# Minibinder mutations at the interface with lmo0025

The target is UPF0309 protein lmo0025 from Listeria monocytogenes serovar 1/2a.

Target sequence: MGLTFFDKARELTEELEKTQAESIHQAAKLVADSIMNDGIIQAFGSGHSYAAAIEVCGRAGGLIPSKVIMDPAGGYYESIEGVGSLLTHRLQAKPNDIFFLISNSGRNPMGIELAEWIKSQGCKLIVVTALDASQTAASRHSSGKLLYEFADVILDNRSVQGDAALELEGLEGKVCGTSSFSAVLLLQQTIYEAVELMLEKGYTPPVYRSANIDGGYEYNFAIEDKFADRIFHL

Starting minibinder: MSDMEEILKAFLRKYKKELIDSEEDYRDNPDDKRVKRRFQFFRDQFEMLVDLAEFLGIDVSDEL

Predicted starting complex, target first:
Amino acid sequence: MGLTFFDKARELTEELEKTQAESIHQAAKLVADSIMNDGIIQAFGSGHSYAAAIEVCGRAGGLIPSKVIMDPAGGYYESIEGVGSLLTHRLQAKPNDIFFLISNSGRNPMGIELAEWIKSQGCKLIVVTALDASQTAASRHSSGKLLYEFADVILDNRSVQGDAALELEGLEGKVCGTSSFSAVLLLQQTIYEAVELMLEKGYTPPVYRSANIDGGYEYNFAIEDKFADRIFHL
Amino acid sequence: MSDMEEILKAFLRKYKKELIDSEEDYRDNPDDKRVKRRFQFFRDQFEMLVDLAEFLGIDVSDEL
């Protein structure tokens, strides 16, 4: 009769609302400040965290000045120190850009090396992580640091260590990850508030319009073209 | 023959195919911005994989 994962999703939604409101407000301010000063959103997540990265970048109803940082090897080498630094050689940052790094543990060198580079460029960084689990993880990077230590704002997805939340009789271990669900809630609310802040300042938010309304496609293309050298490259 | 090497070569072959196809499209349509952007994307992805192979010490000359 009941939908057990839906029950879990409702519980988690309430927990995020109670605990993450201030962090969301701070993240939204950073995003709004970035976009209003000709910055772009750049987001990275490895493995299934990539799904969360694309939720703030290049999607219908999202902000146009945005890109996903792509790992062409799909995260297979994320635990090898130096690979993240290699990826940064193909990235560009301006001081007004806003970065999102999404990782539950925050222990792998790729994310840590990206974060080091982002901070070296003078940019603001929002980390989406399973903070309780991350704070107890052992870093896989020689610095001994974890991803959250570089954050200007932490969005805590409130997911458990291992990102499997539900038990069933007869199952060894647990099933159903929650981190992607939590991340989408945190990120969409962050974008909503950033757009709200832009409107309060009299700034026209550069949000994707439907291609099915008159002038929508032309509007989207004009803004994309303005940022083309920055949002259509690695 | 490590799994790491086999996986990297599989990614290289995937992106090489897309690079060749997108480059042909770009040569045929040099004024189409979407075609140009698609070619640039696959070129960048392929070049990153080549850089990764070099960093890891994996010989991929037969994939180039």
């Amino acid at each position: 009769m009941g939908l057990t994962f839906f029950d879990k999703a409702r519980e988690l939604t309430e927990e995020l609302e109670k605990t993450q409101a201030e962090s969301i407000h701070q993240a939204a301010k950073l995003v709004a400040d970035s976009i209003m000063n000709d910055g772009i959103i750049q987001a990275f997540g490895s493995g299934h965290s990539y799904a969360a990265a694309i939720e703030v970048c290049g999607r219908a109803g999202g902000l146009i000045p945005s890109k996903v940082i792509m790992d062409p090897a799909g995260g297979y080498y994320e635990s090898i120190e130096g690979v993240g630094s290699l990826l940064t050689h193909r990235l560009q940052a301006k001081p007004n850009d806003i970065f999102f790094l999404i990782s539950n543990s925050g222990r792998n060198p790729m994310g840590i090396e990206l974060a080091e580079w982002i901070k070296s460029q003078g940019c603001k960084l929002i980390v989406v992580t399973a903070l309780d689990a991350s704070q107890t993880a052992a870093s896989r990077h020689s610095s001994g640091k974890l991803l959250y230590e570089f954050a200007d704002v932490i969005l805590d997805n409130r997911s458990v260590q291992g990102d499997a939340a539900l038990e069933l009789e007869g199952l060894e271990g647990k099933v159903c990850g929650t981190s992607s669900f939590s991340a989408v809630l945190l990120l969409q609310q962050t974008i909503y508030e950033a757009v709200e802040l832009m409107l309060e300042k009299g700034y026209t938010p550069p949000v994707y319009r439907s291609a099915n309304i008159d002038g929508g496609y032309e509007y989207n293309f004009a803004i994309e073209d303005k940022f083309a050298d920055r949002i259509f490259h690695l | 023959m490590s799994d790491m090497e086999e996986i990297l070569k599989a990614f290289l072959r995937k992106y090489k195919k897309e690079l060749i196809d997108s480059e042909e499209d770009y040569r045929d349509n040099p004024d189409d911005k979407r075609v140009k952007r698609r070619f640039q994307f696959f070129r960048d992805q392929f070049e990153m994989l080549v850089d990764l192979a070099e960093f890891l010490g994996i010989d991929v000359s037969d994939e180039l």

All structures and changes in binding described here are computed, not measured in the laboratory.

## The binder's helices and loops

The first mutant combines R37Y and D51L in binder helix 2. In the starting design, the initial reference, Arg37 forms a salt bridge with target Asp225 and touches Phe232, while Asp51 pairs with target Arg90 and touches Leu86. Predicted affinity is essentially unchanged, and the reference stays. Tyr37 lies against target Ala228 and Asp229, and Leu51 only grazes the target, suggesting that neither salt bridge is essential.

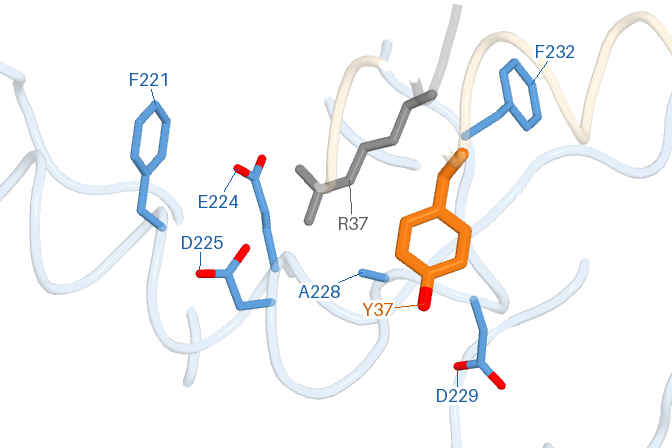
R37Y near target Asp225, Ala228, Asp229 and Phe232, with the old side chain gray, the new one orange and target residues blue. Dashes in these pictures mark polar contacts in a single prediction; some don't hold up in repeat predictions, and the text doesn't count them.

F11W and M48I replace Phe11, which touches target Ala73 and Tyr76, and Met48, which spans target Pro72, Leu86, Leu87, Arg90 and Leu234. The pair is predicted to be tolerated but is not kept. Trp11 meets target Pro72 and Ala73, and Ile48 retains target Pro72, Leu87 and Arg90, apparently preserving enough nonpolar contact.

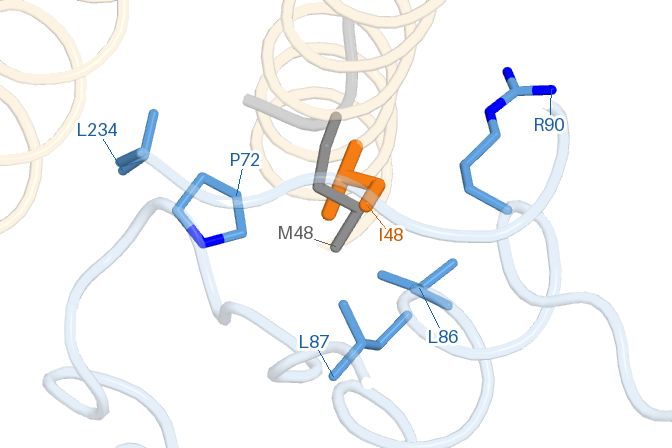
M48I with target Pro72, Leu86, Leu87, Arg90 and Leu234.

N29Y and D62E alter binder loop residues that have no stable target contact. The calculation shows no preference, and both are dropped. The new side chains also fail to engage the target, the likely reason.

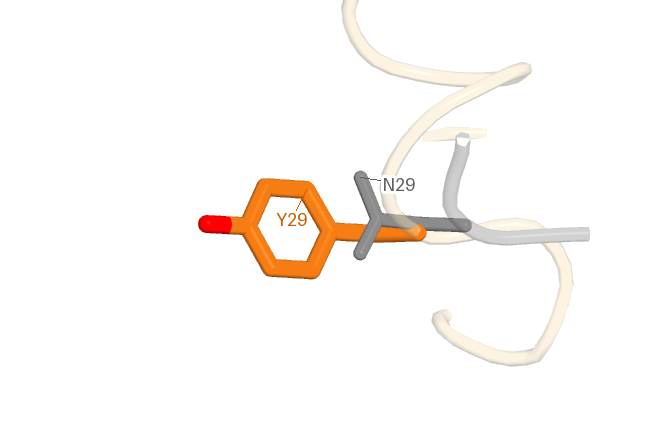
N29Y, with no target residue near enough to draw.

## The target surface around Pro72, Leu86 and Arg90

L52W replaces a helix 2 leucine resting against target Tyr77, Val83 and Leu86. Predicted affinity increases, and this mutant becomes the reference. Trp52 keeps those contacts, adds target Pro72, Ala73, Leu87 and Met110, and hydrogen-bonds to the target's Val83 backbone. The large ring probably fills a mostly nonpolar pocket that leucine only partly occupies.

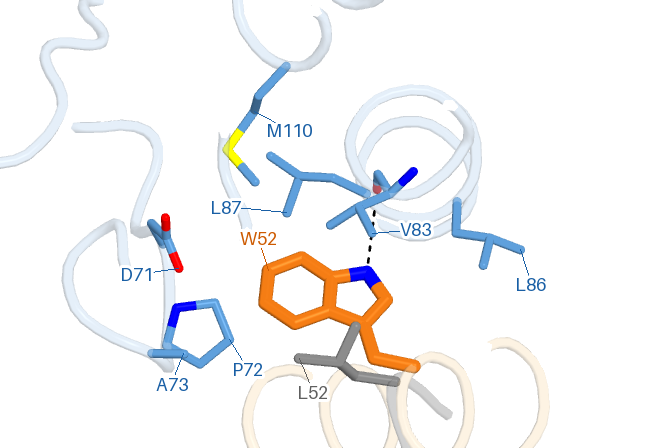
L52W among target Pro72, Ala73, Val83, Leu86, Leu87 and Met110.

W52S puts serine in place of the tryptophan spanning that pocket. The modelled interaction gets weaker, so Trp52 stays. Ser52 touches and hydrogen-bonds to target Tyr77 alone, presumably leaving the pocket largely empty.

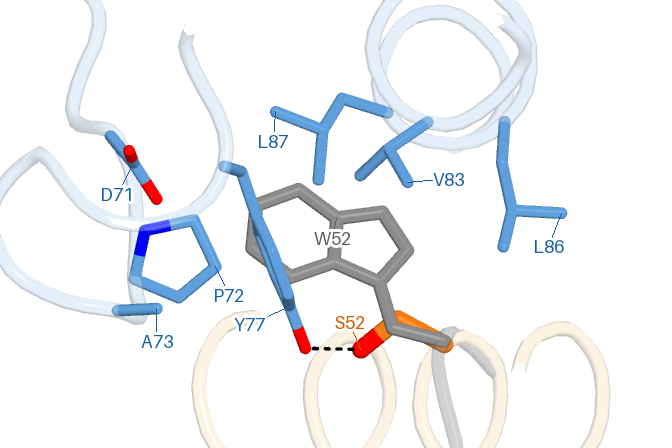
W52S with target Pro72, Ala73, Tyr77, Val83 and Leu86.

E47D and L49F change two helix 2 residues: Glu47, salt-bridged to target Arg90, and Leu49, which touches target Pro72. The combination is predicted to be severely damaging and is discarded. Asp47 keeps only a backbone hydrogen bond with target Arg90, while Phe49 contacts target Pro72 and Ala73. Crowding by the ring or aspartate's poor helix propensity could contribute, but the contacts do not explain so large a drop.

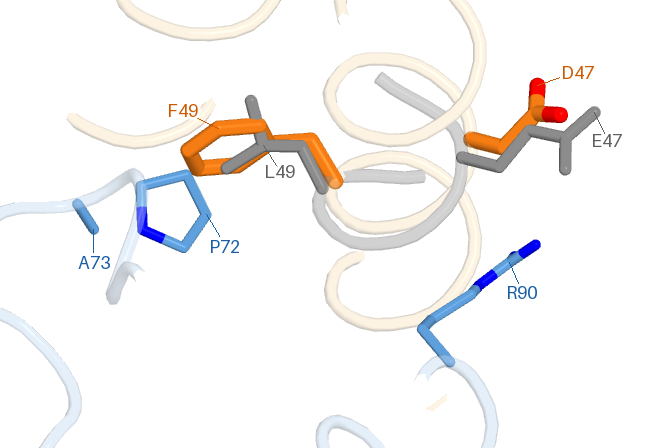
L49F and E47D beside target Pro72, Ala73 and Arg90.

E47Y alone replaces the same glutamate paired with target Arg90. Predicted affinity holds steady, and Glu47 is retained. Tyr47 merely brushes that arginine, so losing the salt bridge is unlikely to account for the preceding result by itself.

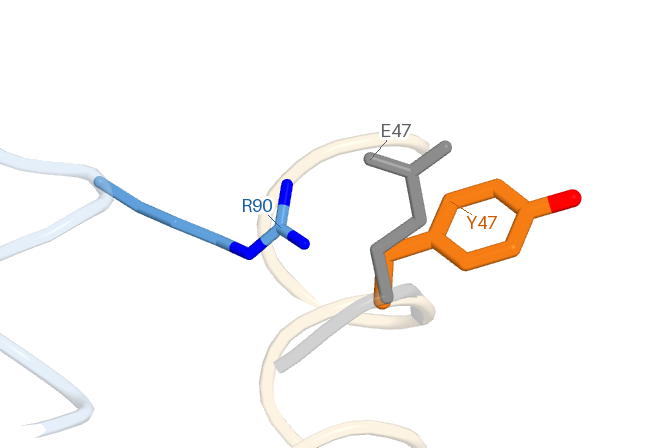
E47Y next to target Arg90.

In the next mutant, F11I replaces the ring lying on target Ala73 and Tyr76, and D44N an aspartate that scarcely reaches target Arg90. It performs like the reference in silico and is set aside. Ile11 keeps both contacts, suggesting that a ring is unnecessary there. Asn44 hydrogen-bonds to the backbone of target Leu234, without net benefit for the pair.

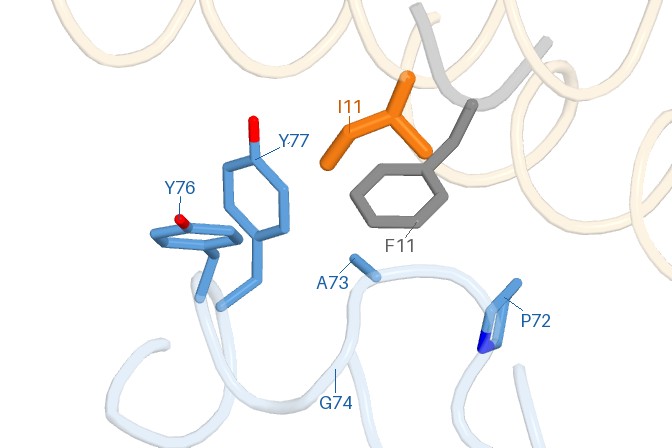
F11I near target Pro72, Ala73, Gly74, Tyr76 and Tyr77.

R37L accompanies W52Y. In the current reference, Arg37 hydrogen-bonds to the target's Ala228 backbone and touches its Asp229, Ile231 and Phe232, while Trp52 occupies the pocket. The mutant slightly outperforms the reference in silico and replaces it. Leu37 rests on target Ala228 and Phe232. Tyr52 contacts target Ala73, Tyr77, Val83 and Leu86 and hydrogen-bonds to target Asp71. That bond may compensate for the smaller ring, although neither mutation can be credited separately.

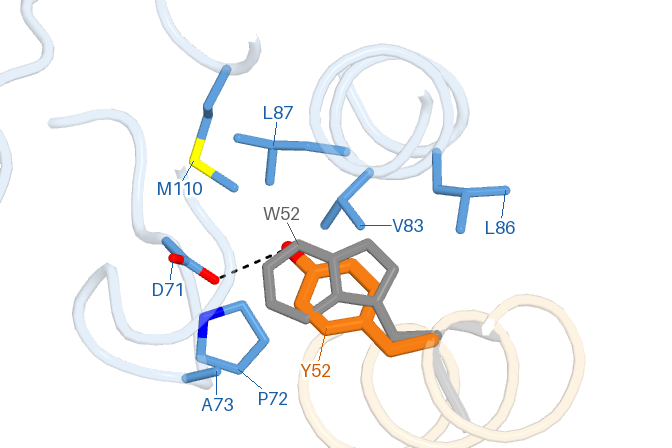
W52Y among target Asp71, Ala73, Val83, Leu86 and Met110.

M48V and D51E alter Met48, which now touches target Pro72, Leu87 and Arg90, and Asp51, which pairs with that arginine. The modelled interaction is about as strong as before, and neither is adopted. Val48 still reaches target Pro72 and Arg90, and Glu51 preserves the salt bridge, which may explain the tolerance.

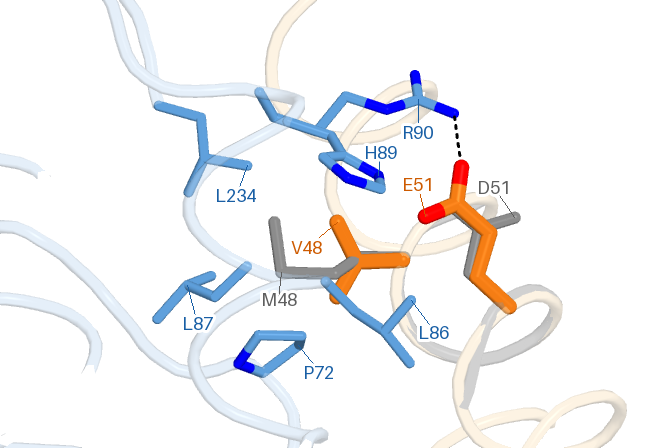
M48V and D51E with target Pro72, Leu86, Leu87 and Arg90.

## Binder helix 1 and the flanks of the pocket

L56I changes the branching of a helix 2 side chain that lies against target Tyr77 and Ile80. The mutation is predicted to be neutral, and Leu56 remains. Ile56 reaches the same partners, as might be expected from its similar size and chemistry.

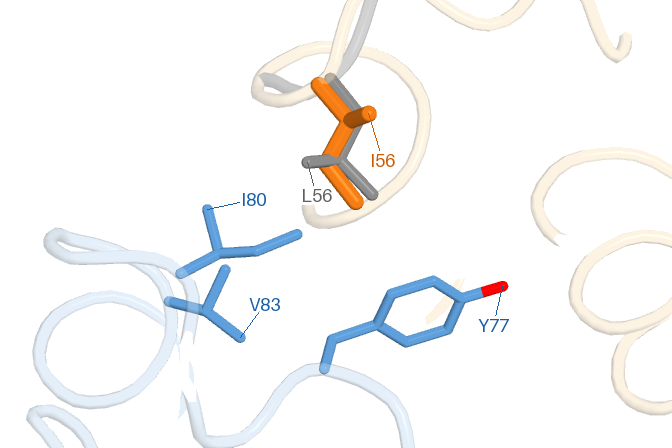
L56I beside target Tyr77, Ile80 and Val83.

I20V shortens a helix 1 residue with no persistent target contact. Predicted affinity hardly moves, leaving the reference in place. Val20 likewise appears to lie outside the interface.

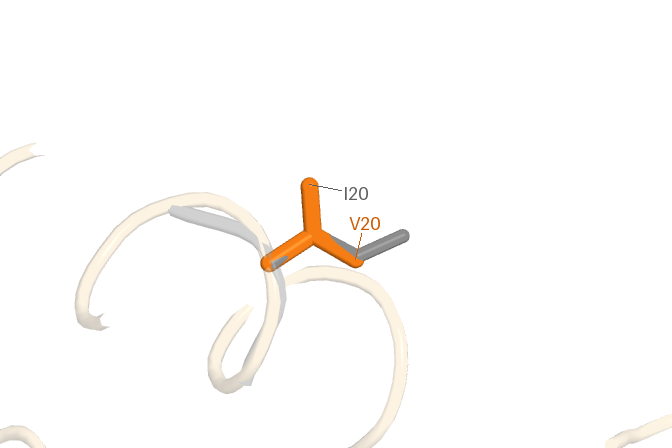
I20V, with no target residue within drawing range.

F11I returns, this time with F41K. Phe11 now touches target Ala73, and Phe41 lies against target Met70, Phe232 and Leu234. The calculation rates this mutant level with the reference, and it is not kept. Ile11 holds its contact, whereas Lys41 only skims target Phe232 and Leu234, so the ring at binder position 41 seems dispensable.

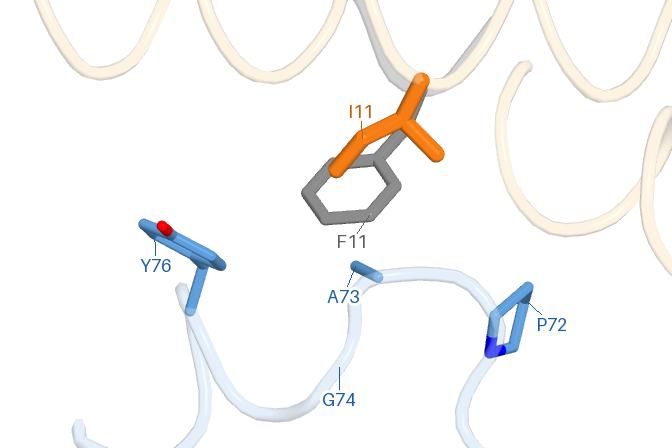
F11I with target Pro72, Ala73, Gly74 and Tyr76.

## The middle of binder helix 2 and its surroundings

D28K changes a helix 1 residue without stable target contacts, and M48I the methionine against target Pro72, Leu87 and Arg90. The pair is slightly favored by the calculation and carried forward. Lys28 stays unengaged, while Ile48 keeps the methionine's partners and adds target Leu234. Either packing or the change in overall charge might help; M48I gives no predicted gain in its earlier pairing with F11W.

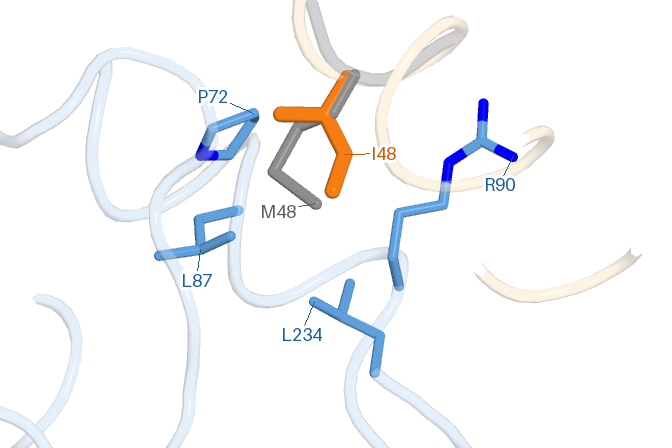
M48I among target Pro72, Leu87, Arg90 and Leu234.

E47L and Y52M replace the glutamate paired with target Arg90 and the pocket tyrosine bonded to target Asp71. Predicted affinity decreases, and both are rejected. Leu47 touches the arginine without a salt bridge. Met52 keeps target Ala73, Val83 and Leu86 but loses Asp71 and Tyr77. Because E47Y is tolerated, removal of Tyr52 is the likelier cause, though it is not tested alone.

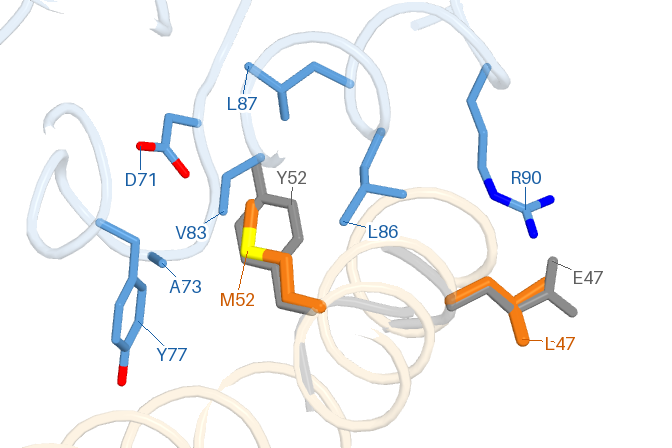
Y52M and E47L with target Asp71, Tyr77, Val83, Leu86 and Arg90.

R34L and Q45I both fall in helix 2. Arg34 pairs with target Glu224, touches target Phe221 and Phe232, and hydrogen-bonds to the Phe221 backbone; Gln45 touches target Pro72. The mutations are predicted to be tolerated, and the reference stands. Leu34 keeps only target Phe232, while Ile45 adds target Met70 and Leu234, so losses and gains may cancel.

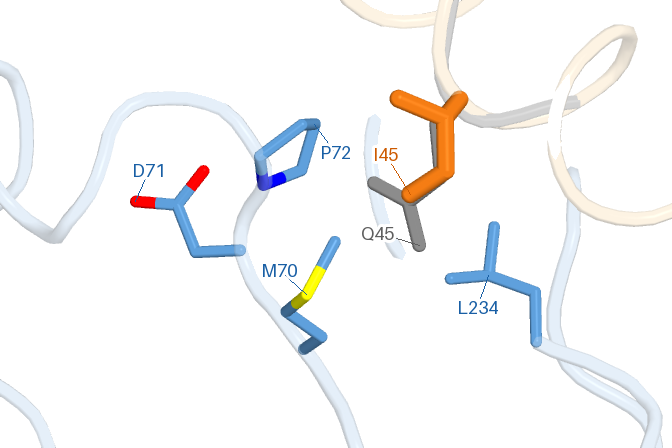
Q45I near target Met70, Asp71, Pro72 and Leu234.

I48T introduces a hydroxyl where isoleucine contacts target Pro72, Leu87, Arg90 and Leu234. The modelled interaction gets stronger, making this mutant the reference. Thr48 still rests on target Pro72 and Leu87 and now hydrogen-bonds to target Arg90. It probably suits this boundary between nonpolar and charged surface, since methionine, isoleucine and valine offer packing but no hydroxyl.

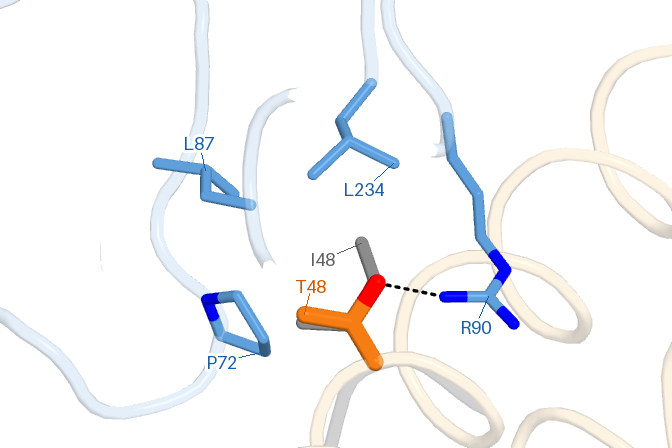
I48T with target Pro72, Leu87, Arg90 and Leu234.

## The whole interface

The best design carries D28K, R37L, M48T and L52Y, and it outperforms the starting minibinder in silico by a wide margin, with a confidently predicted interface.

Final sequence: MSDMEEILKAFLRKYKKELIDSEEDYRKNPDDKRVKLRFQFFRDQFETLVDYAEFLGIDVSDEL

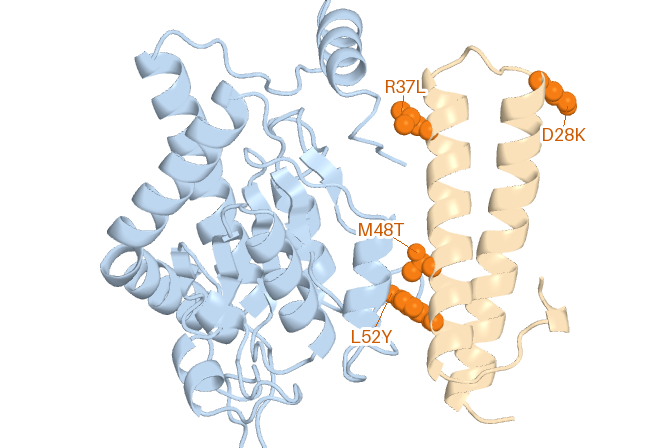
The final complex, with the target pale blue, the binder pale orange and side chains that differ from the start as orange spheres.

The predictions favor a large aromatic side chain able to hydrogen-bond at binder position 52, in the pocket lined by target Ala73, Tyr77, Val83 and Leu86. Tryptophan and tyrosine both serve, with tyrosine reaching target Asp71. At binder position 48 they favor threonine, which combines contact with target Pro72 and Leu87 and a hydrogen bond to target Arg90.

Around these positions, nonpolar binder residues Met4, Ile7, Leu8, Phe11, Leu49, Phe55 and Leu56 cover the target from Pro72 to Leu86, though several are never varied. Positions 11 and 56 accept other hydrophobic side chains, and the salt bridges from binder positions 34, 37, 47 and 51 each appear replaceable.

The calculations disfavor a small side chain such as serine at position 52, the pairing of Y52M with E47L, and above all E47D combined with L49F.